# Designing a Minibinder Against an Archaeal Mrr Domain

The target is a restriction endonuclease type IV Mrr domain-containing protein from Candidatus Bathyarchaeota archaeon. The binder is a minibinder of 73 residues. Structures and outcomes alike are computed here; none comes from a laboratory measurement.

Target sequence: MRKPLKELAARYFRRLGYTVETDVELGDSVGKTHKLDMVVKKGGEVRPVWIKDWKRTIGVNIIIGVDTEAEELGLGPPVVIGTRFSDRARSYANRRGITLLTPLDLEELL

Starting binder sequence: GEEEELYLTPEMARSPEKFAAVMRRFLARRRARAGEEISEEEAADNEQFIKNMRRAYRRHRDDPEIASLIAQL

Structure prediction before any mutation:
Amino acid sequence: MRKPLKELAARYFRRLGYTVETDVELGDSVGKTHKLDMVVKKGGEVRPVWIKDWKRTIGVNIIIGVDTEAEELGLGPPVVIGTRFSDRARSYANRRGITLLTPLDLEELL
Amino acid sequence: GEEEELYLTPEMARSPEKFAAVMRRFLARRRARAGEEISEEEAADNEQFIKNMRRAYRRHRDDPEIASLIAQL
């Protein structure tokens, strides 16, 4: 039985030396609360992680939304985990330093 | 595939002029395509685009043109 995508991601980041926190709530500078699937920490770097366990392709507007939320939180470049990403989503992520991972990417380390 | 994909980056959203231009293009496209069937992927993309627009609106809530455009979403 395949583990939930969130558990697979947690194992992936822990093997890379990150401390992993799941289902995190954080306040931004204006007092708005953000719910994150995961936050990964290594050294002084804190990266938010969104997990999109969808069968459909993830488009650029999703990546832009995640990018904006990470900026509002003052966190490092986000990570988005999902099954498939459109060409424009990949291009935007590359320009912004946003990491996109698929289940295959997560399994390749393990 | 669309030649002109609509999106609003954080940089674009800081400019009221660019923000309004993107909003007008979205509304015009929605009117032009009224009654057309759209894929589940396109519907999800539109939904997220609207969320991005509403989030960015907070920066421009004192702009009456932008407020009028938001009311049309």

The starting binder meets the target in two places. Its N-terminal loop places E5 against the target's R88, in a salt bridge, and rests Y7 on V60, I64 and R88. Its third helix runs along the target's N61, with D45, Q48, F49 and N52 all in contact there. Further along that helix, R55 and R58 form salt bridges with the target's E69 and E72, though both sit near the positive K32. At the helix's other end, E41 and A44 touch T57 and R56.

Each design below changes the template, which is the best design so far. Try to guess each outcome before reading on.

## 1. E3I, F49Y and R55I

The first design makes three changes: E3I in the loop, and F49Y and R55I in helix 3. Together they are predicted to weaken binding, so the template stays. In the template, E3 makes only slight contact with R88, F49 rests on N61, and R55 pairs with E69. The new contacts are not predicted clearly. One likely factor is that isoleucine, being nonpolar, cannot replace the polar link from R55 to the target's acidic residues.

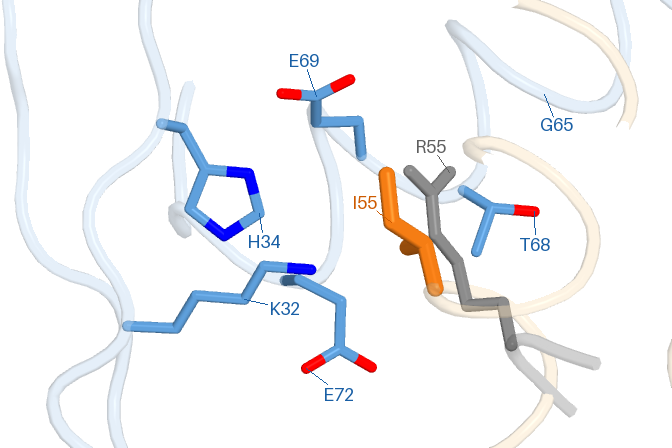
Close-up of R55I, with the old side chain gray, the new one orange and the target's K32, H34, G65, T68, E69 and E72 blue. Here and below, any dashes link polar atoms that lie close in one sampled model; the text counts only contacts that most of the models share.

## 2. Y7F, E41R and A44M

This design combines Y7F in the loop with E41R and A44M in helix 3. Predicted affinity is lower, and none of the changes is kept. Y7 covers V60, I64 and R88, while E41 and A44 lie against T57 and R56. The model gives no reliable picture of the replacements. A plausible cost is charge: R41 brings a positive group close to the target's R56.

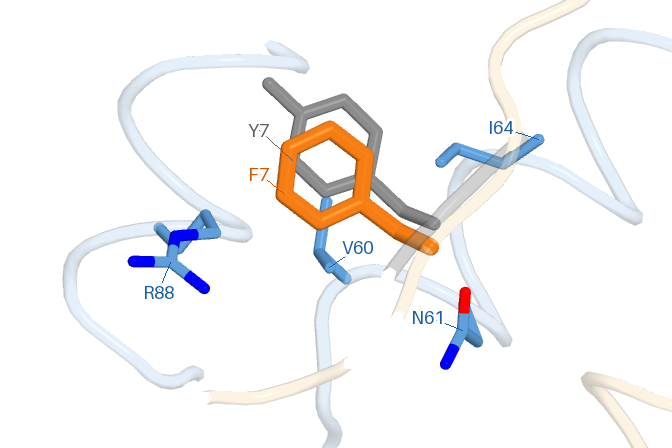
Close-up of Y7F, with the target's V60, N61, I64 and R88.

## 3. L8F, E41R and Q48L

Here L8F changes the loop, while E41R returns alongside Q48L in helix 3. The trio is expected to reduce affinity, and the template is unchanged. L8 has only light contact with N61 and I64, whereas Q48 sits on N61 and I62. With the new contacts unresolved, the loss cannot be assigned to any one change, although E41R has now appeared in two weaker designs.

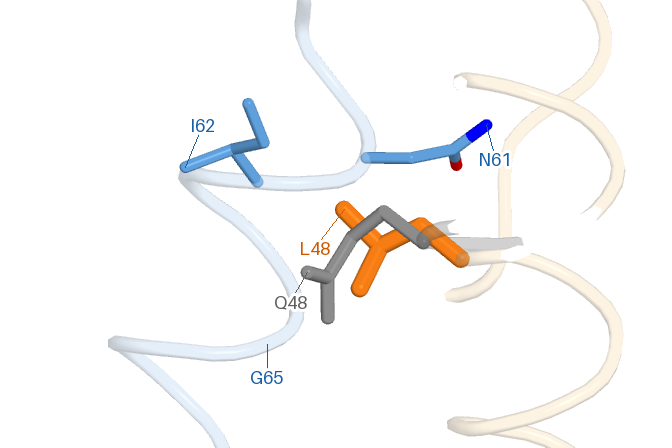
Close-up of Q48L, with the target's N61, I62 and G65.

## 4. E5K, D45N and R55Y

The changes are E5K in the loop and D45N and R55Y in helix 3. Binding is predicted to weaken, so all three are dropped. In the template, E5 pairs with R88, D45 hydrogen-bonds to N61, and R55 pairs with E69. The altered contacts are uncertain, but E5K probably hurts, because it swaps an attraction to R88 for a repulsion between like charges.

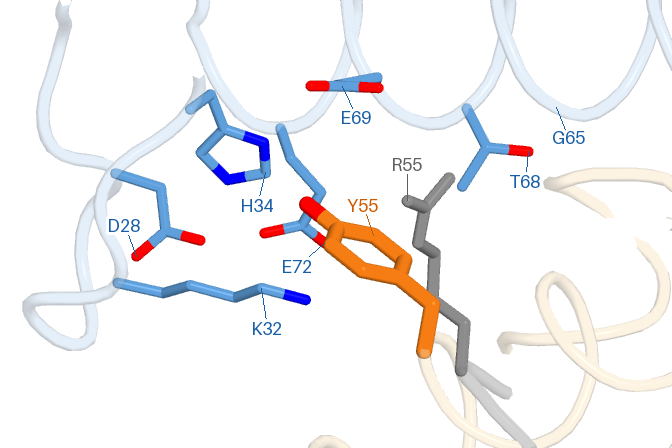
Close-up of R55Y, with the target's D28, K32, H34, G65, T68, E69 and E72.

## 5. Q48E

A single change, Q48E, tests the middle of helix 3. Predicted affinity is about the same, and the template keeps Q48. Both side chains rest on N61 and I62. Glutamine and glutamate are nearly equal in size, which may be why the added negative charge makes little difference here.

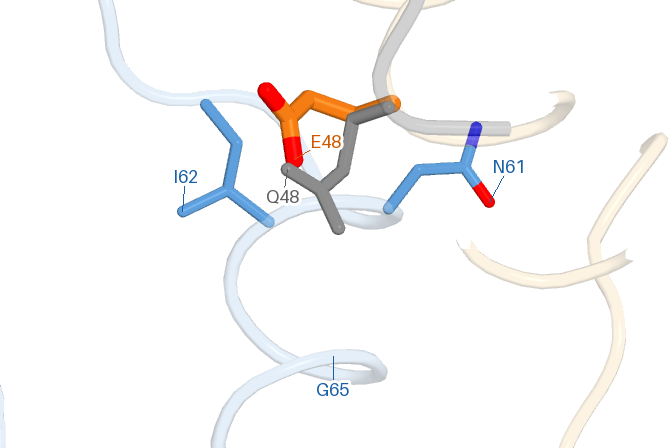
Close-up of Q48E, with the target's N61, I62 and G65.

## 6. E5V, Y7L and R14K

Two loop changes, E5V and Y7L, join R14K in helix 1. The design is predicted to weaken binding, and the template carries on as before. R14 has no steady contact with the target, but E5 and Y7 both meet R88. The new poses are unclear. Valine has no charge to pair with R88, which is one likely reason for the loss.

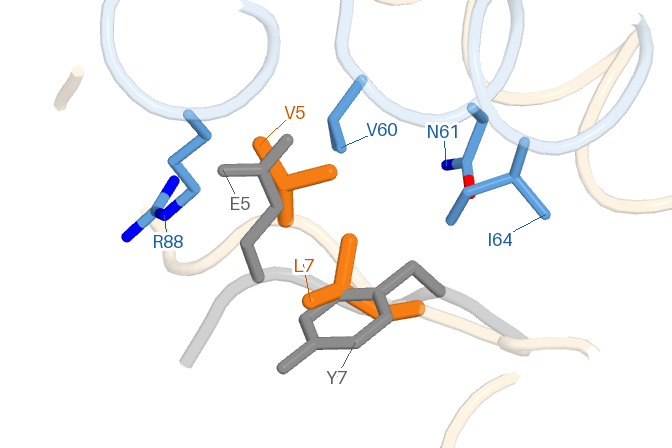
Close-up of Y7L and E5V, with the target's V60, N61, I64 and R88.

## 7. R55H

This design changes only R55H, in helix 3. It is predicted to strengthen binding, and H55 enters the template. R55 rests on T68 and pairs with E69, but it also sits near K32. H55 still rests on T68, and now contacts and hydrogen-bonds to E72. Histidine usually carries less positive charge than arginine, so the gain may reflect less repulsion from K32 while a polar link to an acidic residue remains.

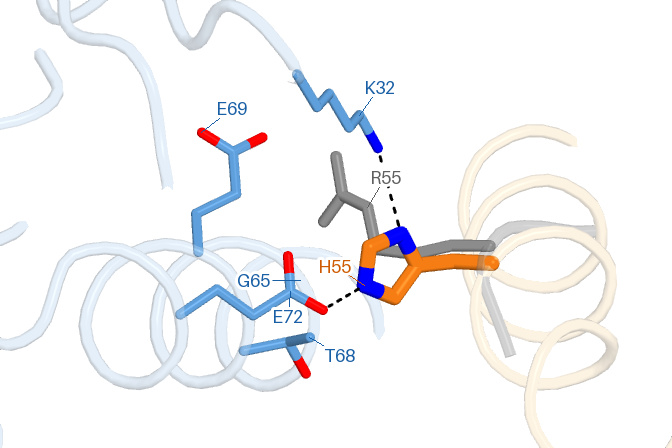
Close-up of R55H, with the target's K32, G65, T68, E69 and E72.

## 8. D45P

The one change is D45P, within helix 3. Predicted affinity is much lower, and D45 stays. D45 touches N61 and hydrogen-bonds to it; no dependable contact is predicted for P45. Proline cannot make that side-chain hydrogen bond, and it tends to disrupt a helix, so the damage may spread beyond this one position.

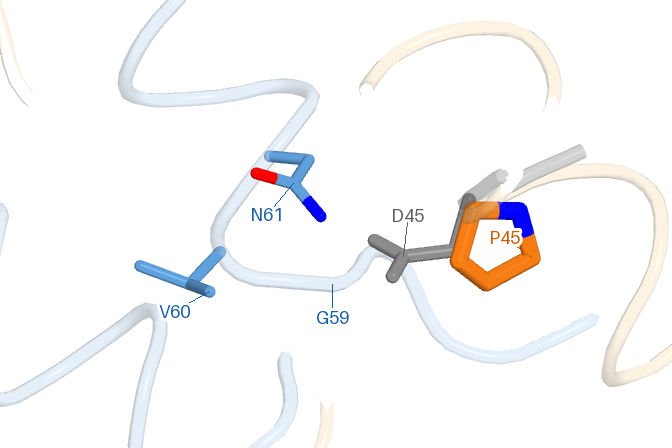
Close-up of D45P, with the target's G59, V60 and N61.

## 9. P10L, R14F and H55R

P10L and R14F alter helix 1, and H55R restores the starting residue in helix 3. Together they are expected to reduce affinity greatly, so H55 remains. P10 only brushes I64 and Y92, and R14 has no steady partner. Losing H55 would fit the earlier gain from R55H, but the new contacts are unresolved and the three changes cannot be separated.

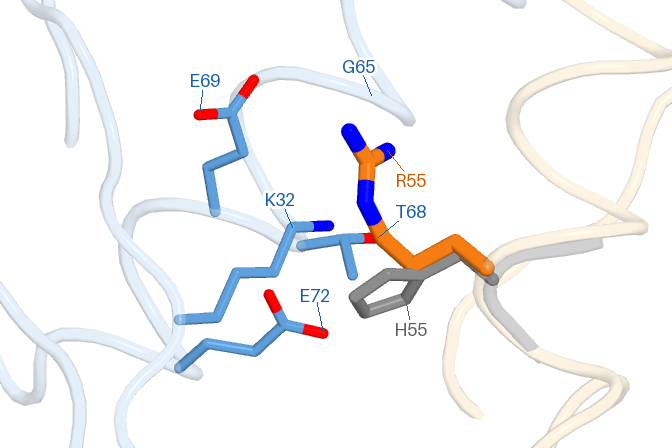
Close-up of H55R, with the target's K32, G65, T68, E69 and E72.

## 10. Y7H

Only the loop residue changes, Y7H. The design is predicted to weaken binding, and Y7 is retained. The tyrosine lies across V60, I64 and R88, while the histidine has no confidently placed contact. Its ring is smaller and more polar, which probably suits the greasy V60 and I64 less well.

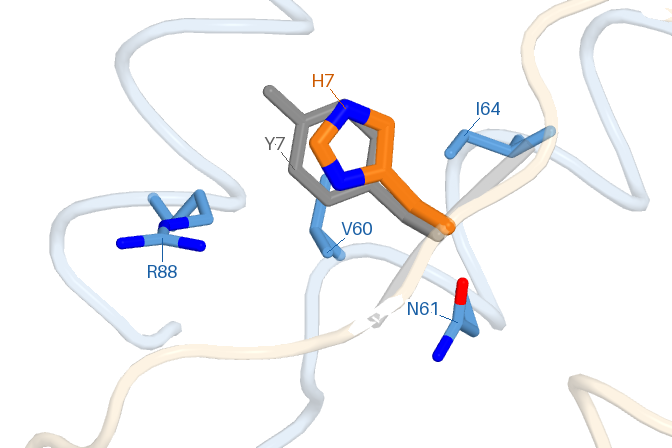
Close-up of Y7H, with the target's V60, N61, I64 and R88.

## 11. A44E, F49L and S68A

Two changes fall in helix 3, A44E and F49L, and one in helix 4, S68A. Predicted affinity is much higher, and all three join the template. A44 has no steady contact in the current template, whereas E44 rests on the target's W54. L49 keeps F49's place on N61, and position 68 touches nothing before or after. The new contact makes E44 a likely contributor, helped perhaps by the positive K52 and R56 in this region, but the changes are not tested apart.

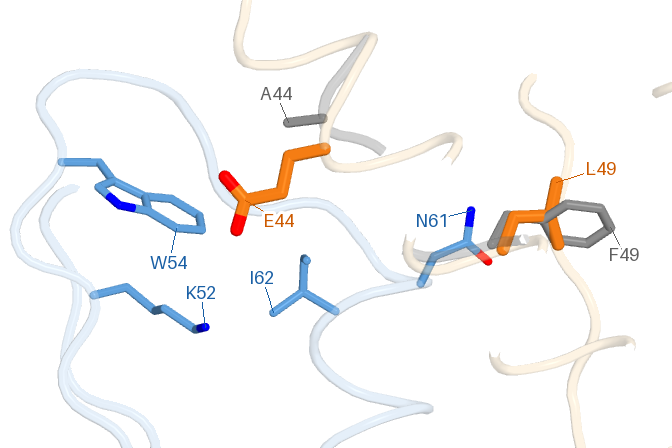
Close-up of A44E and F49L, with the target's K52, W54, N61 and I62.

## 12. Y7F, Q48E and H55R

This design brings together Y7F, Q48E and H55R. It is predicted to weaken binding greatly, and the template holds. F7 still covers V60 and R88 and adds I64, but loses tyrosine's hydrogen bond to R88. E48 keeps its contacts with N61 and I62. R55 gains a salt bridge with E72 yet again sits near K32. The missing hydroxyl at position 7 and the like charges at position 55 may both contribute.

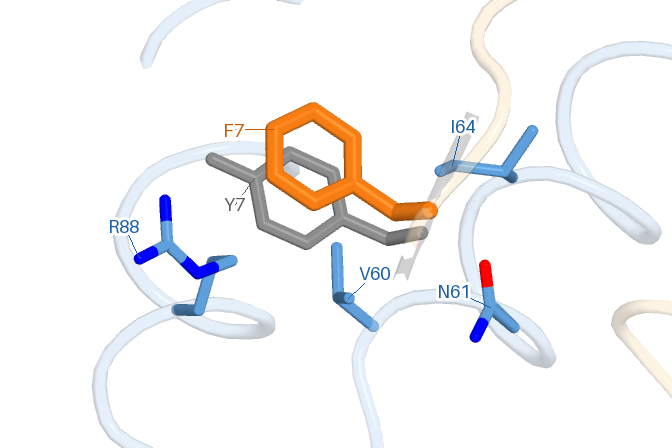
Close-up of Y7F, with the target's V60, N61, I64 and R88.

## 13. E17R, M23I and I38E

E17R and M23I lie in helix 2, and I38E in a loop. The set is predicted to strengthen binding, and all three changes are carried forward. None touches the target, before or after. Elsewhere, E41 gains contact with W54 and hydrogen bonds to the backbone of K55 and R56, while H55 loses its contact with E72. The contacts do not show how such distant changes bring this about.

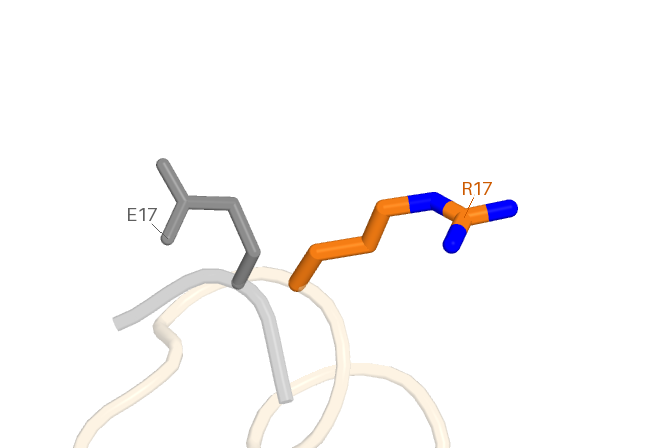
Close-up of E17R, with no target residue close enough to be drawn.

## 14. Y7L, E44M and R58H

The changes are Y7L in the loop and E44M and R58H in helix 3. Predicted affinity is far lower, so none is kept. L7 touches I64 but gives up V60 and R88. E44 has a salt bridge with K52 and a hydrogen bond to W54; M44 rests on R56 instead. H58 loses R58's salt bridge with E72 and lies against V30 and K32. Uncharged methionine cannot pair with K52, one likely part of a shared loss.

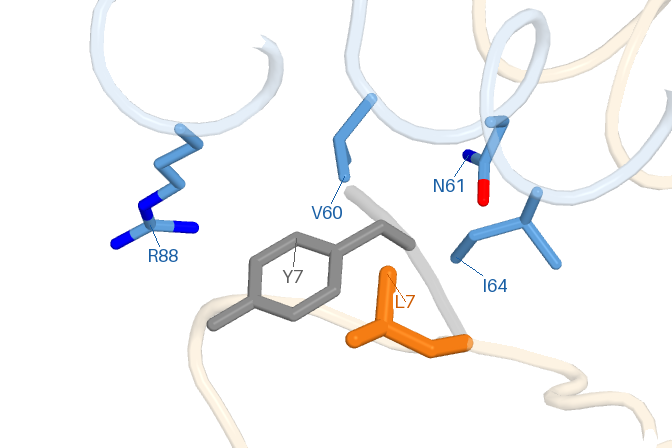
Close-up of Y7L, with the target's V60, N61, I64 and R88.

## 15. T9N, D45A and R58I

T9N changes the loop, and D45A and R58I change helix 3. This design is expected to reduce affinity, leaving the template as it is. N9 keeps a faint touch on I64 but not on Y92. A45 rests on W54 and loses the hydrogen bond to N61, while I58 has no steady contact where R58 pairs with E72. The loss of these two polar links offers a reasonable explanation.

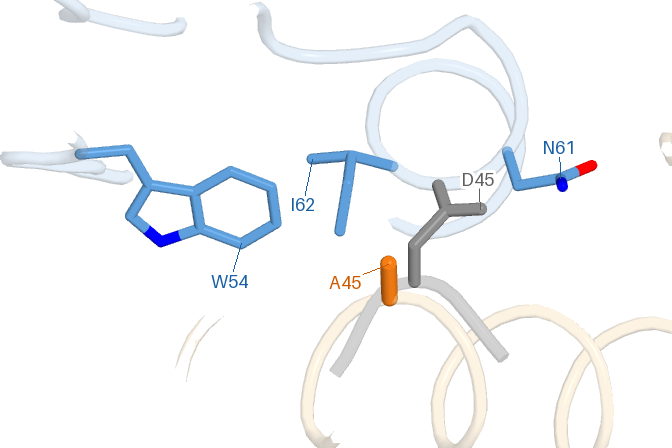
Close-up of D45A, with the target's W54, N61 and I62.

## 16. E41L, E42D and Q48M

All three changes, E41L, E42D and Q48M, are in helix 3. Together they are predicted to weaken binding greatly, and the template survives. L41 still rests on W54 and R56 but loses its hydrogen bonds to the backbone of K55 and R56. D42, one carbon shorter than glutamate, no longer reaches R56, so a salt bridge disappears. M48 keeps I62 and G65 and adds N61. The lost acidic contacts probably outweigh that addition.

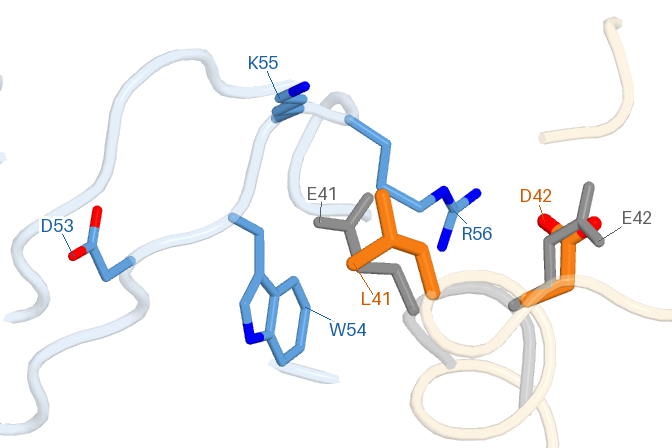
Close-up of E41L and E42D, with the target's D53, W54, K55 and R56.

## 17. Y7Q

The single change is Y7Q, in the loop. Predicted affinity is much lower, and Y7 stays. Q7 still touches V60 but loses both its packing and its hydrogen bond to R88. Glutamine is polar but has no aromatic ring, so it probably cannot replace tyrosine's broad contact surface.

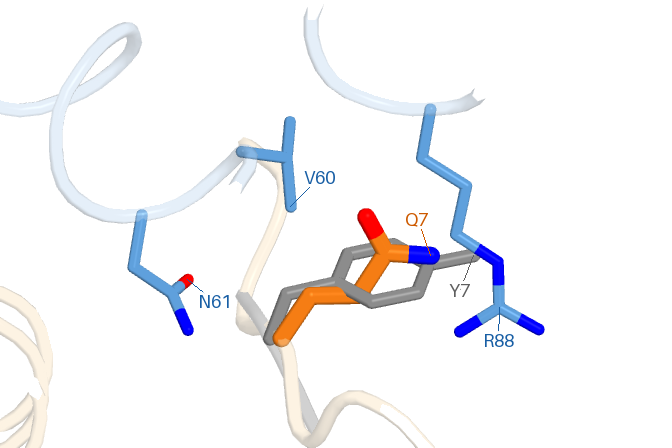
Close-up of Y7Q, with the target's V60, N61 and R88.

## The final design

The best design is the template that emerges from the thirteenth design. It carries R55H, A44E, F49L, S68A, E17R, M23I and I38E, and its predicted affinity is far higher than that of the starting binder.

Final binder sequence: GEEEELYLTPEMARSPRKFAAVIRRFLARRRARAGEEESEEEAEDNEQLIKNMRHAYRRHRDDPEIAALIAQL

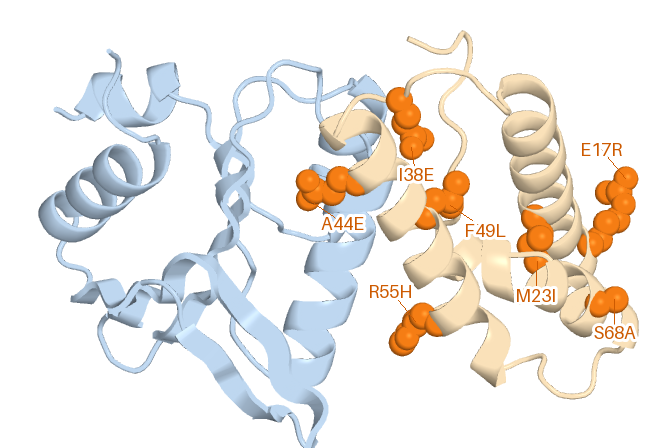
The whole final complex, with the target pale blue, the binder pale orange and the side chains that differ from the start shown as orange spheres.

## What this target wants from a binder

The predictions favor a tyrosine at position 7, where its ring covers V60 and R88 and its hydroxyl can add polarity. Histidine and glutamine each do worse there alone; phenylalanine and leucine do worse only in company.

They also favor acidic side chains facing the target's basic stretch. E41, E42 and E44 meet K52, W54, K55 and R56, and E5 pairs with R88. Basic or nonpolar replacements at 5 and 41 appear only in weaker designs, always alongside other changes, so their individual costs remain uncertain. The same caution applies to the credit given to E44.

Near N61, D45 supplies a hydrogen bond, and proline is the clearest thing to avoid. Position 48 tolerates glutamine or glutamate, and L49 belongs to a successful set without being proven alone.

Toward the acidic E72, histidine at 55 is favored over arginine, the one comparison there made in isolation. Isoleucine and tyrosine do no better in mixed designs. R58 keeps its salt bridge with E72, and both designs that remove it are weaker, though never by that change alone.

In short, the predictions favor matching charge to each patch, keeping an aromatic ring at position 7, and leaving helix 3 unbroken.